# Fitting a nanobody to a Chthonomonas regulator, side chain by side chain

The chemical problem at this site is that greasy and polar surfaces sit side by side. The target, a putative bacterial sensory transduction regulator from Chthonomonas, presents aromatic and aliphatic side chains among backbone groups that need hydrogen-bond partners. A binder has to cover the former without stranding the latter.

Target sequence: MAVTLGQLTDIFKEANAAVFTDNEKMLLYPFVHQNQQMLVYITLAEDGEYVRFIIPCYLNLNAARNREALLMKLMEQNRTLKLLKFGVDPEDGEITVSIELPVEDSPLTAGQVHRCMYTLTHVAMNERERLLSLIQTGIYPDSRNEEFQTIVSNLLSGDEETEEGHEAETEETDLLEEADGDTTSEE

Starting nanobody: QVQLQESGGGLVQPGSSLRLSCAASGFTFSNFFMHWVRQAPGKGPEWVSIIMWNGRFTNYATSVKGRFSISRDNPSKTLYLQMNSLRPEDSAVYYCARVENEVYSPGGKYSYFDYRGQGTQVTVSS

The two are predicted to dock like this:
Amino acid sequence: MAVTLGQLTDIFKEANAAVFTDNEKMLLYPFVHQNQQMLVYITLAEDGEYVRFIIPCYLNLNAARNREALLMKLMEQNRTLKLLKFGVDPEDGEITVSIELPVEDSPLTAGQVHRCMYTLTHVAMNERERLLSLIQTGIYPDSRNEEFQTIVSNLLSGDEETEEGHEAETEETDLLEEADGDTTSEE
Amino acid sequence: QVQLQESGGGLVQPGSSLRLSCAASGFTFSNFFMHWVRQAPGKGPEWVSIIMWNGRFTNYATSVKGRFSISRDNPSKTLYLQMNSLRPEDSAVYYCARVENEVYSPGGKYSYFDYRGQGTQVTVSS
Repeated sequence: MAVTLGQLTDIFKEANAAVFTDNEKMLLYPFVHQNQQMLVYITLAEDGEYVRFIIPCYLNLNAARNREALLMKLMEQNRTLKLLKFGVDPEDGEITVSIELPVEDSPLTAGQVHRCMYTLTHVAMNERERLLSLIQTGIYPDSRNEEFQTIVSNLLSGDEETEEGHEAETEETDLLEEADGDTTSEE
Repeated sequence: QVQLQESGGGLVQPGSSLRLSCAASGFTFSNFFMHWVRQAPGKGPEWVSIIMWNGRFTNYATSVKGRFSISRDNPSKTLYLQMNSLRPEDSAVYYCARVENEVYSPGGKYSYFDYRGQGTQVTVSS
């Protein structure tokens, strides 16, 4: 069963999530974390049989002092994180984070949409600061790596550890995110 | 505190062009996507356009695609809307706006246009 823009809009409306639409093929969800803003855009392909959730301009490879180190880290994250992937455009160095789902003969459920949006936005937020440190200095903050990986894994599995931002100073939450040269995410 | 001030509206004939400006202050302008929204008399607000904080992503409502162009100048903290081939149905008060959704969580509470200016009137009539 193909999904329509109206069905997606209704799912977000029932979730009290404000989205914008071009009323043709795309939904937009801009969001902010710690004075940083990013955008998810959602597109339909193949007459609604395929749905893409994308954060564009998340980071840029051309800003990295060590391109190989950044590419290897992105590949490592693609291996360990569920559901989503980092992508790199070789022509302009754009790094994206995305989830792509075939719908085909099955209905797309509200739960699937929420899982995609939750995973995408939380991983993007939590990874950005560390990846930006890697871009700017060549160092991915590894001293907290095991605790950090546990926090990221919990976010992907839906563990409520994602609410850690409200705790102690070393915070069991985590602050995995990084800003990049082109995709500032703050204010 | 966030402040947005629109200008550049006016009374024009169909087919004319106008350029709206929005001066921003009280926040790090270059960190935010910015929007144009319009509201015609007796109608609810209509989203018009969005631009990414670095200007590299833009999008438009279908009703204005190909006629309107959004842009920004981060050093001067100014947002623009170039409106070409204006039609009577484009008549409205135009607002620049900033949205402050949180990281996604189903069932959360979100404000659609948390910050906007006083608006500038555009009237297209013969």

All structures and binding effects here are computed, and none has been measured. Numbering is sequential along each chain and follows no antibody scheme. Each trial modifies the template, meaning the best design so far, and is compared with it.

## 1. E100D and Y110T

In the binder's CDR3, E100 rests against target V32, while Y110 covers target loop residues N16 and A17. Together the substitutions are predicted to render the binder more potent, and the pair enters the template.

D100 still touches V32, while T110 meets target A18 and hydrogen-bonds to the N16 backbone. A small polar residue may suit this loop, but neither substitution can be credited alone.

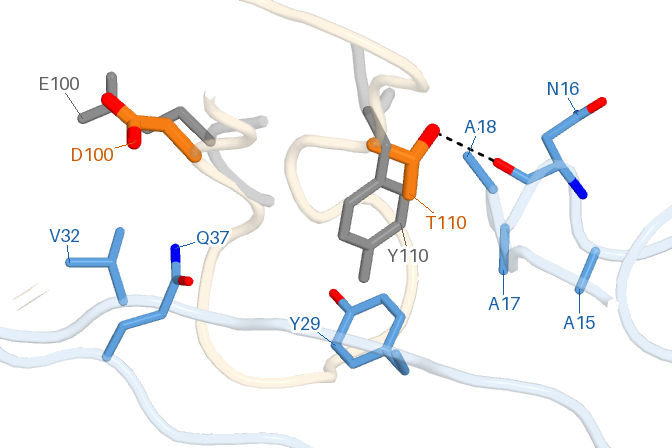
Y110T and E100D, with old side chains gray and new ones orange, beside target N16, A17, A18 and V32 in blue. Only one of the repeated predictions is pictured each time, with dashes for its possible hydrogen bonds; only those that persist from model to model count as bonds in the text.

## 2. V99T

CDR3's V99 touches target F20 and P30, and its backbone hydrogen-bonds to target Q37. Following V99T, the modelled complex shows impaired binding, so valine stays.

Threonine contacts target P30, F31 and V32 but gives up F20 and the Q37 bond. Since the two side chains are similar in size, the hydroxyl is probably a poor match for these nonpolar neighbours.

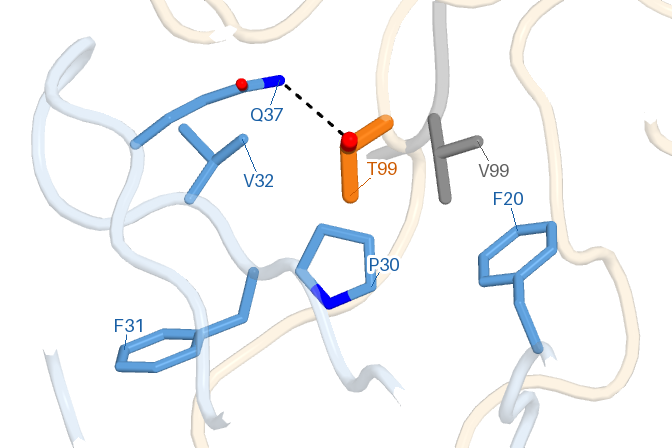
V99T beside target F20, P30, F31, V32 and Q37.

## 3. F113K

F113, late in CDR3, leans on target F20. On this prediction, F113K would make binding stronger, and it is carried forward.

Lysine has no lasting contact with the target. Elsewhere some contacts go and others appear, including binder N101 against target A18 and binder P106 against target Y118. The benefit may be indirect, as the contacts don't explain it.

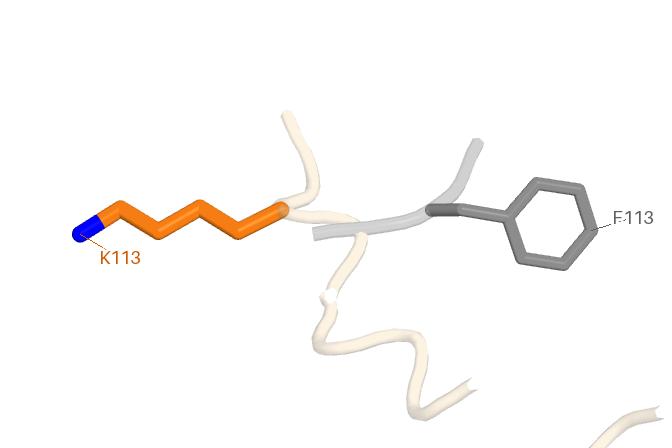
F113K, with the old binder laid onto the new pose and no target residue near enough to draw.

## 4. H35Y and S111L

CDR1's H35 sits against target F20, and CDR3's S111 grazes target N16. Set against the template, the double variant has far inferior predicted binding and is dropped.

Y35 still meets F20, and L111 finds no steady partner. Crowding by the larger ring or an exposed leucine could be responsible, but the contacts don't settle it.

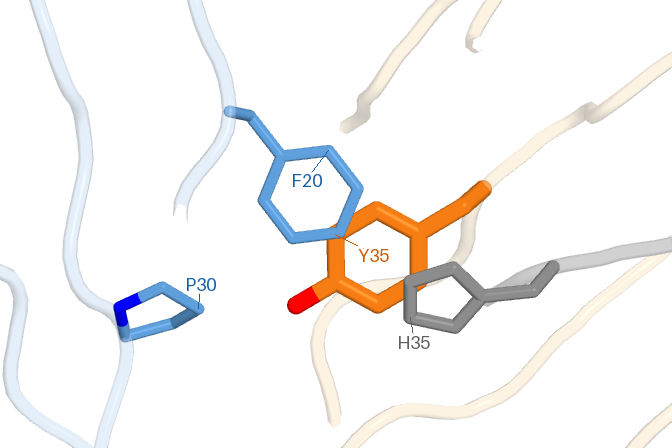
H35Y beside target F20 and P30.

## 5. T110Y

Binder T110 touches target A17 and uses its backbone to hydrogen-bond with target A15 and N16. Restoring tyrosine renders the binder about equally potent in the prediction, so threonine remains.

Y110 keeps the A15 bond, loses the one to N16 and reaches target H114 with another. These changes may offset each other, which is a reason not to credit threonine alone for trial 1.

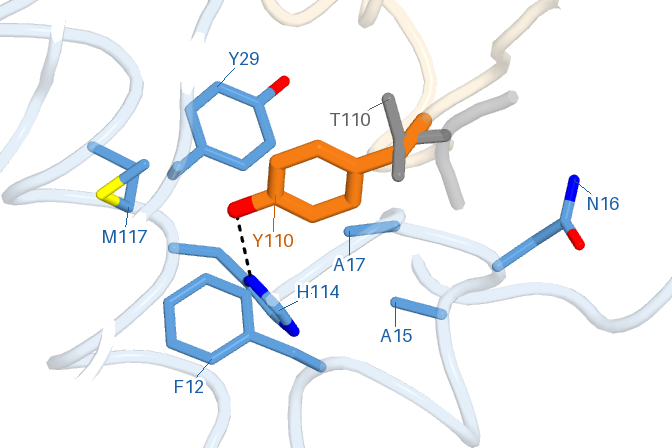
T110Y beside target A15, N16, A17 and H114.

## 6. N101E

In CDR3, N101 hydrogen-bonds through its side chain to the backbone of target A18 and P30, touches target Y29 and F31, and pairs backbones with target V32. Following N101E, the complex shows impaired computed binding, and the template is unchanged.

Glutamate keeps the A18 and V32 bonds but loses the P30 bond, and binder T110 loses its bonds to target A15 and N16. An amide both donates and accepts hydrogen bonds, whereas a carboxylate only accepts, which probably matters here.

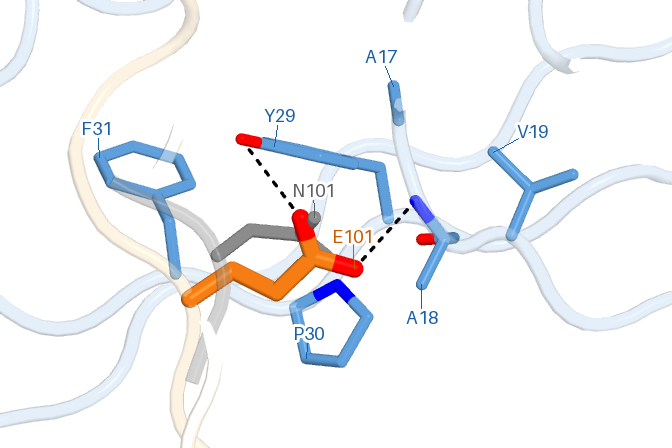
N101E among target A18, Y29, P30 and F31.

## 7. N101W

This substitution puts a large aromatic ring where binder N101 bridges target A18 and P30. Binding is predicted to be weaker, so asparagine stays.

Tryptophan reaches target V19 and F20, but both side-chain hydrogen bonds disappear, the pose moves and binder T110 loses its hold on the target loop. The added nonpolar contact apparently cannot repay those losses.

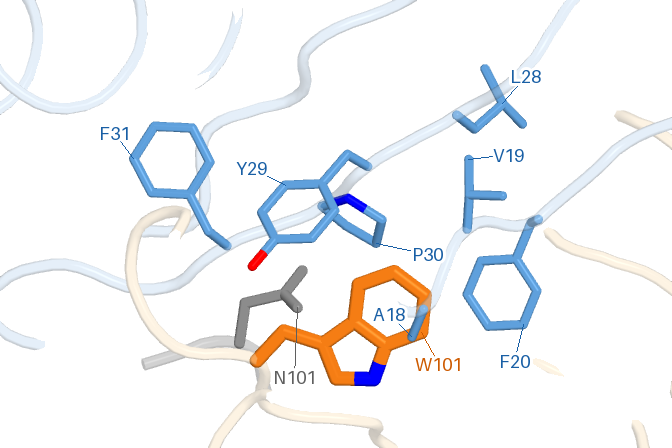
N101W near target A18, V19, F20 and P30, with the old binder laid onto the new pose.

## 8. N101L

Leucine is much closer in size to binder N101, but lacks the amide linking target A18 and P30. Compared with the template, its modelled binding is inferior, and it is not kept.

L101 pairs backbones with target P30 and V32, yet the side-chain bonds are gone and the binder repositions. This suggests that the position needs the amide's chemistry as well as its size.

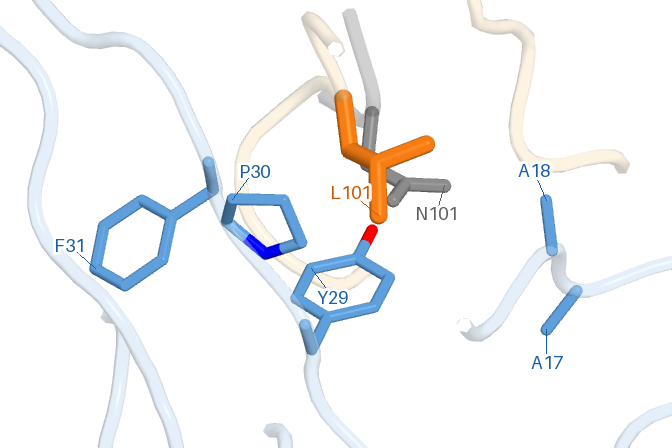
N101L among target A18, Y29, P30 and F31.

## 9. N101E and P106E

Two CDR3 residues become glutamate: N101, which bonds to target A18 and P30, and P106, which rests on target Y118. The pair is predicted to render the binder far less potent and is discarded.

E101 again lacks the P30 bond, while E106 still touches Y118. The drop exceeds that for N101E alone, perhaps because losing proline loosens the loop or because negative charge accumulates.

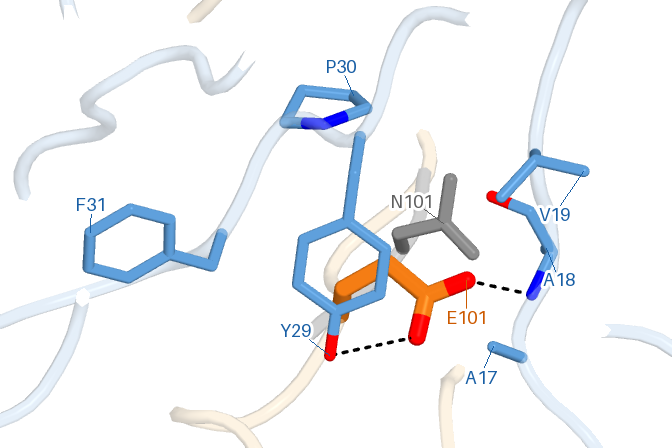
N101E beside target A17, A18, Y29, P30 and F31.

## 10. V103S

CDR3's V103 contacts target F31 and the target helix at T121, H122 and M125. Following V103S, predicted binding is essentially unchanged, and the template keeps valine.

Serine makes no persistent contact, and binder Y104 lets go of T121. This patch seems to contribute less than its contacts would suggest.

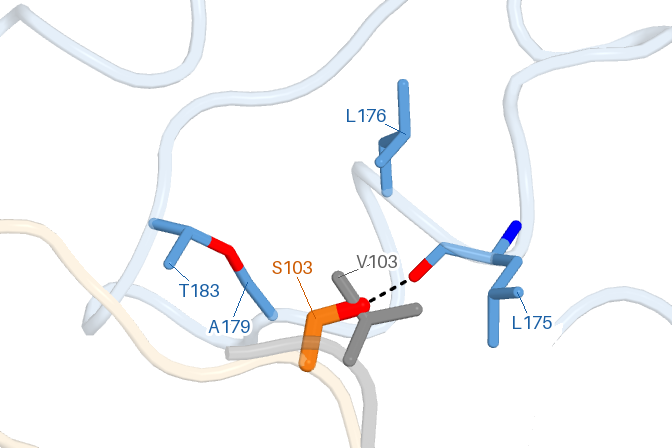
V103S with target L175, L176, A179 and T183, the old binder laid onto the new pose.

## 11. V99Q and Y104S

Binder V99 bonds through its backbone to target Q37. Binder Y104 nestles among target F12, Y29, M117, Y118 and T121, and hydrogen-bonds to target H114. On this prediction, the two substitutions would make binding far weaker, and neither is kept.

No reliable pose emerges, so there are no new contacts to interpret. Emptying the aromatic pocket is a plausible cause, though V99Q may also contribute.

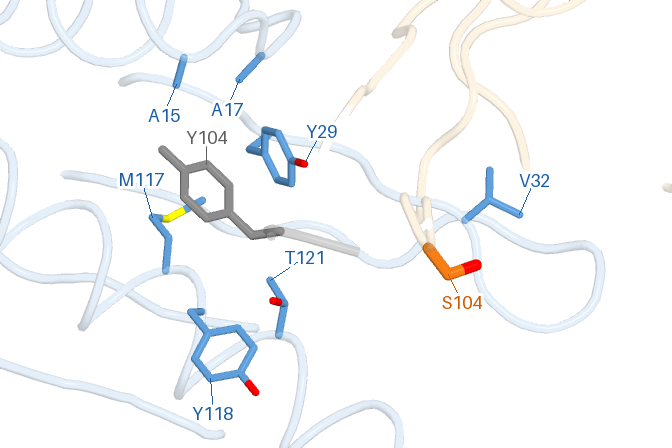
Y104S near target Y29, M117, Y118 and T121, with the variant laid onto the earlier design's pose.

## 12. Y104W

Binder Y104 occupies that pocket, between target F12, Y29 and the helix carrying H114 and Y118. Set against the template, Y104W shows superior computed binding and is adopted.

Tryptophan retains the H114 hydrogen bond and most pocket contacts, gaining target A15 while losing target T121. The larger indole probably fills the space better while still offering a polar group.

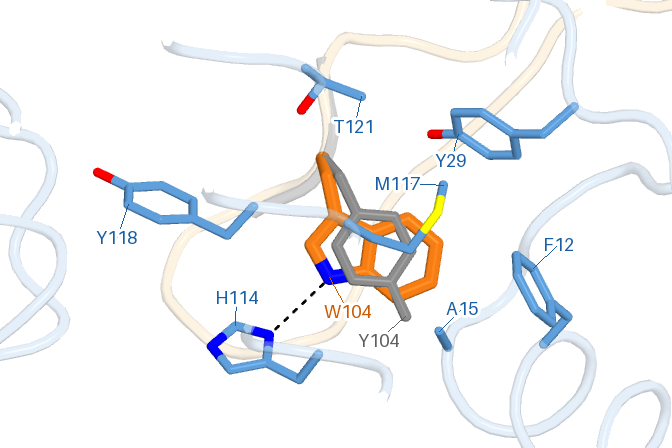
Y104W among target F12, A15, Y29, H114, M117 and Y118.

## 13. N101V and T110L

Binder N101 bridges target A18 and P30, while binder T110 now hydrogen-bonds with target A15, N16 and Y29. Making both aliphatic renders the binder far less potent in the model, so the template stands.

V101 keeps its backbone pairing with target V32 but loses the bridge, L110 touches only target A17, and the pose changes. Stripping out this polar network is the likely cost, though each substitution's share is unknown.

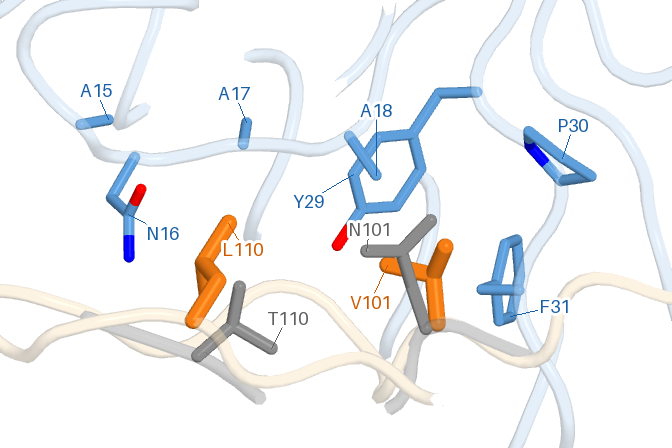
N101V and T110L near target A15, N16, A18 and P30, with the old binder laid onto the new pose.

## 14. T28Q and Y112W

CDR1's T28 only brushes target N35, while CDR3's Y112 lies along target N16, A17 and A18. With both substitutions, the complex shows impaired predicted binding, and they are left behind.

Both new residues keep the same partners, and binder P106 loses target E160. These small changes offer no clear explanation.

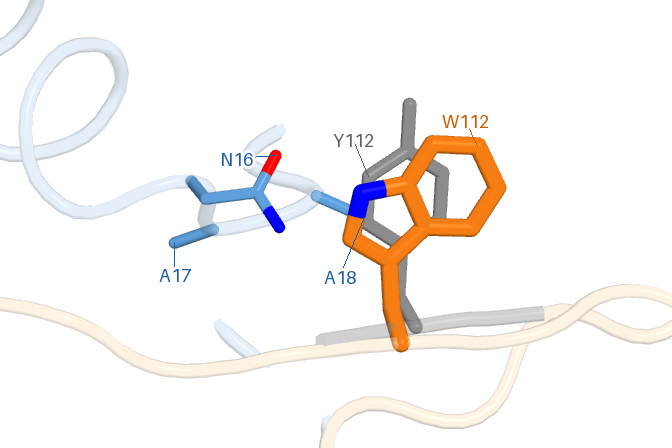
Y112W beside target N16, A17 and A18.

## 15. I50R

CDR2's I50 lies against L28 on a target strand. I50R is expected to make binding weaker, so isoleucine stays.

Arginine leaves L28 for target F20 and hydrogen-bonds to the backbone of target T21, while binder F33 loses its packing against target Q37 and M38. A long, charged side chain probably disturbs this hydrophobic patch.

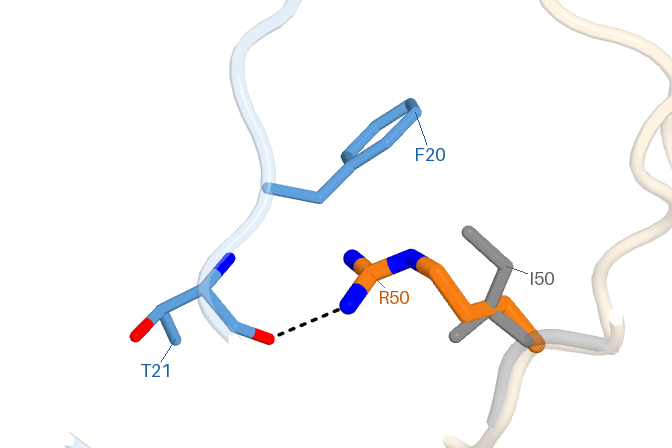
I50R beside target F20 and T21, with the old binder laid onto the new pose.

## 16. W53N

CDR2's W53 hydrogen-bonds to the backbone of target Q37. In predicted binding, W53N is practically indistinguishable from the template, which keeps tryptophan.

Asparagine only skims Q37, suggesting that neither the large ring nor its hydrogen bond is essential.

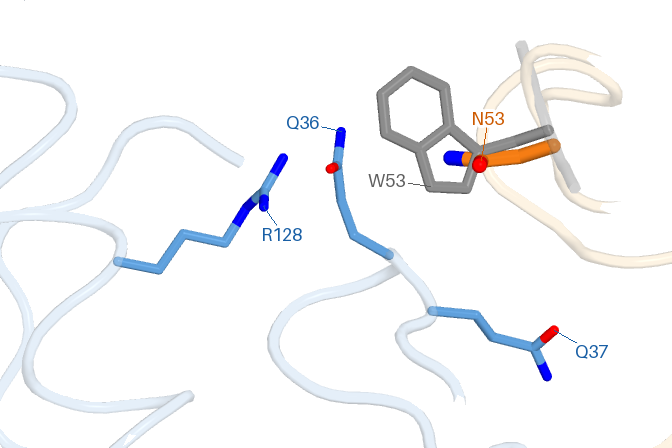
W53N near target Q36, Q37 and R128.

## 17. H35Q and M52L

CDR1's H35 touches target F20, and CDR2's M52 touches target C57. The substitutions are predicted to render the binder far less potent and are not retained.

Both contacts survive, leaving the drop unexplained. H35 also changes in trial 4, which hints that histidine fits particularly well, but neither trial isolates it.

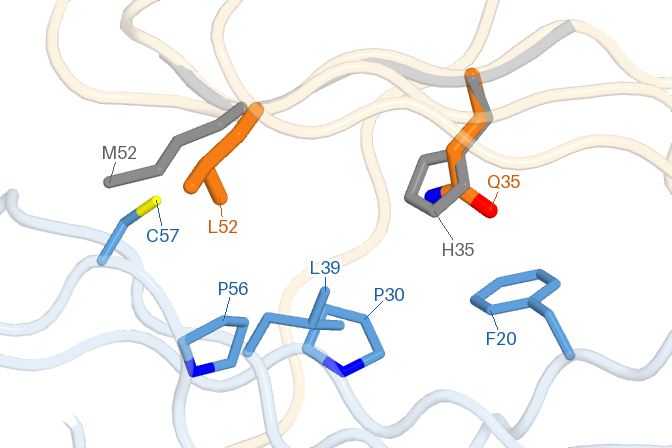
H35Q and M52L near target F20, P30, L39 and C57.

## 18. N101P and K109N

Binder N101 ties together target A18 and P30, while K109, also in CDR3, hydrogen-bonds to the backbone of target E14. Following both substitutions, modelled binding is greatly impaired, and the template is kept.

Proline retains the backbone pairing with target V32 but loses the A18 and P30 bonds. N109 merely grazes target A15, and the binder sits differently. Proline has neither a side-chain amide nor a backbone NH, which probably hurts, although the lost E14 bond may matter too.

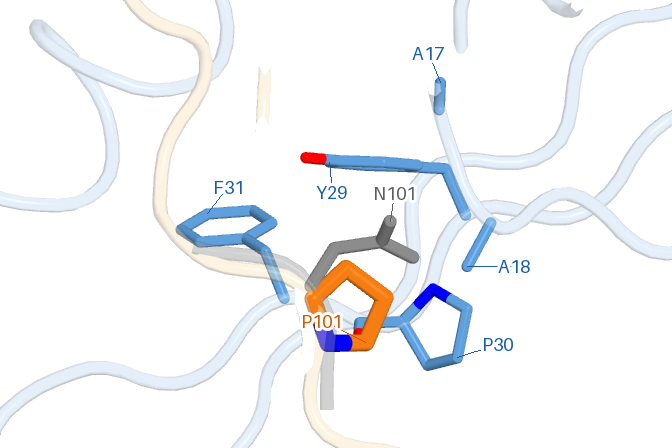
N101P beside target A18, Y29, P30 and F31.

## What this target wants from a binder

The best design comes from trial 12 and carries E100D, Y104W, Y110T and F113K. Its predicted binding is far better than that of the starting nanobody, and its interface is modelled with confidence.

Final sequence: QVQLQESGGGLVQPGSSLRLSCAASGFTFSNFFMHWVRQAPGKGPEWVSIIMWNGRFTNYATSVKGRFSISRDNPSKTLYLQMNSLRPEDSAVYYCARVDNEVWSPGGKTSYKDYRGQGTQVTVSS

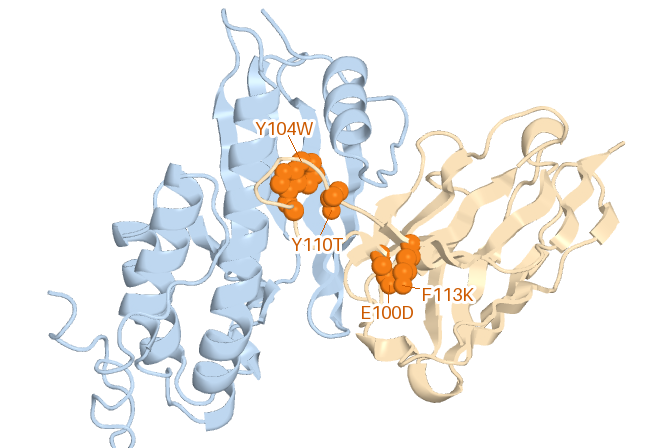
The final complex, with the target pale blue, the binder pale orange and the side chains that differ from the start as orange spheres.

The predictions favor a CDR3 with one aromatic anchor and one polar anchor. Binder position 104 prefers tryptophan to tyrosine in the pocket formed by target F12, Y29, H114, M117 and Y118. Position 101 prefers asparagine, whose amide links the target backbone at A18 and P30. Acidic, aliphatic and bulky aromatic replacements there all fall short.

Around these anchors, the predictions favor nonpolar V99 and I50 on the binder, and lysine over phenylalanine at 113. D100 and T110 help as a pair, although tyrosine at 110 later does about as well. Binder positions 103 and 53 tolerate the smaller polar residues tried.

On these predictions, avoid a hydroxyl at binder position 99, arginine at 50 and loss of the amide at 101. Shrinking 104 or replacing binder H35 or P106 also looks risky, though that evidence comes only from paired substitutions.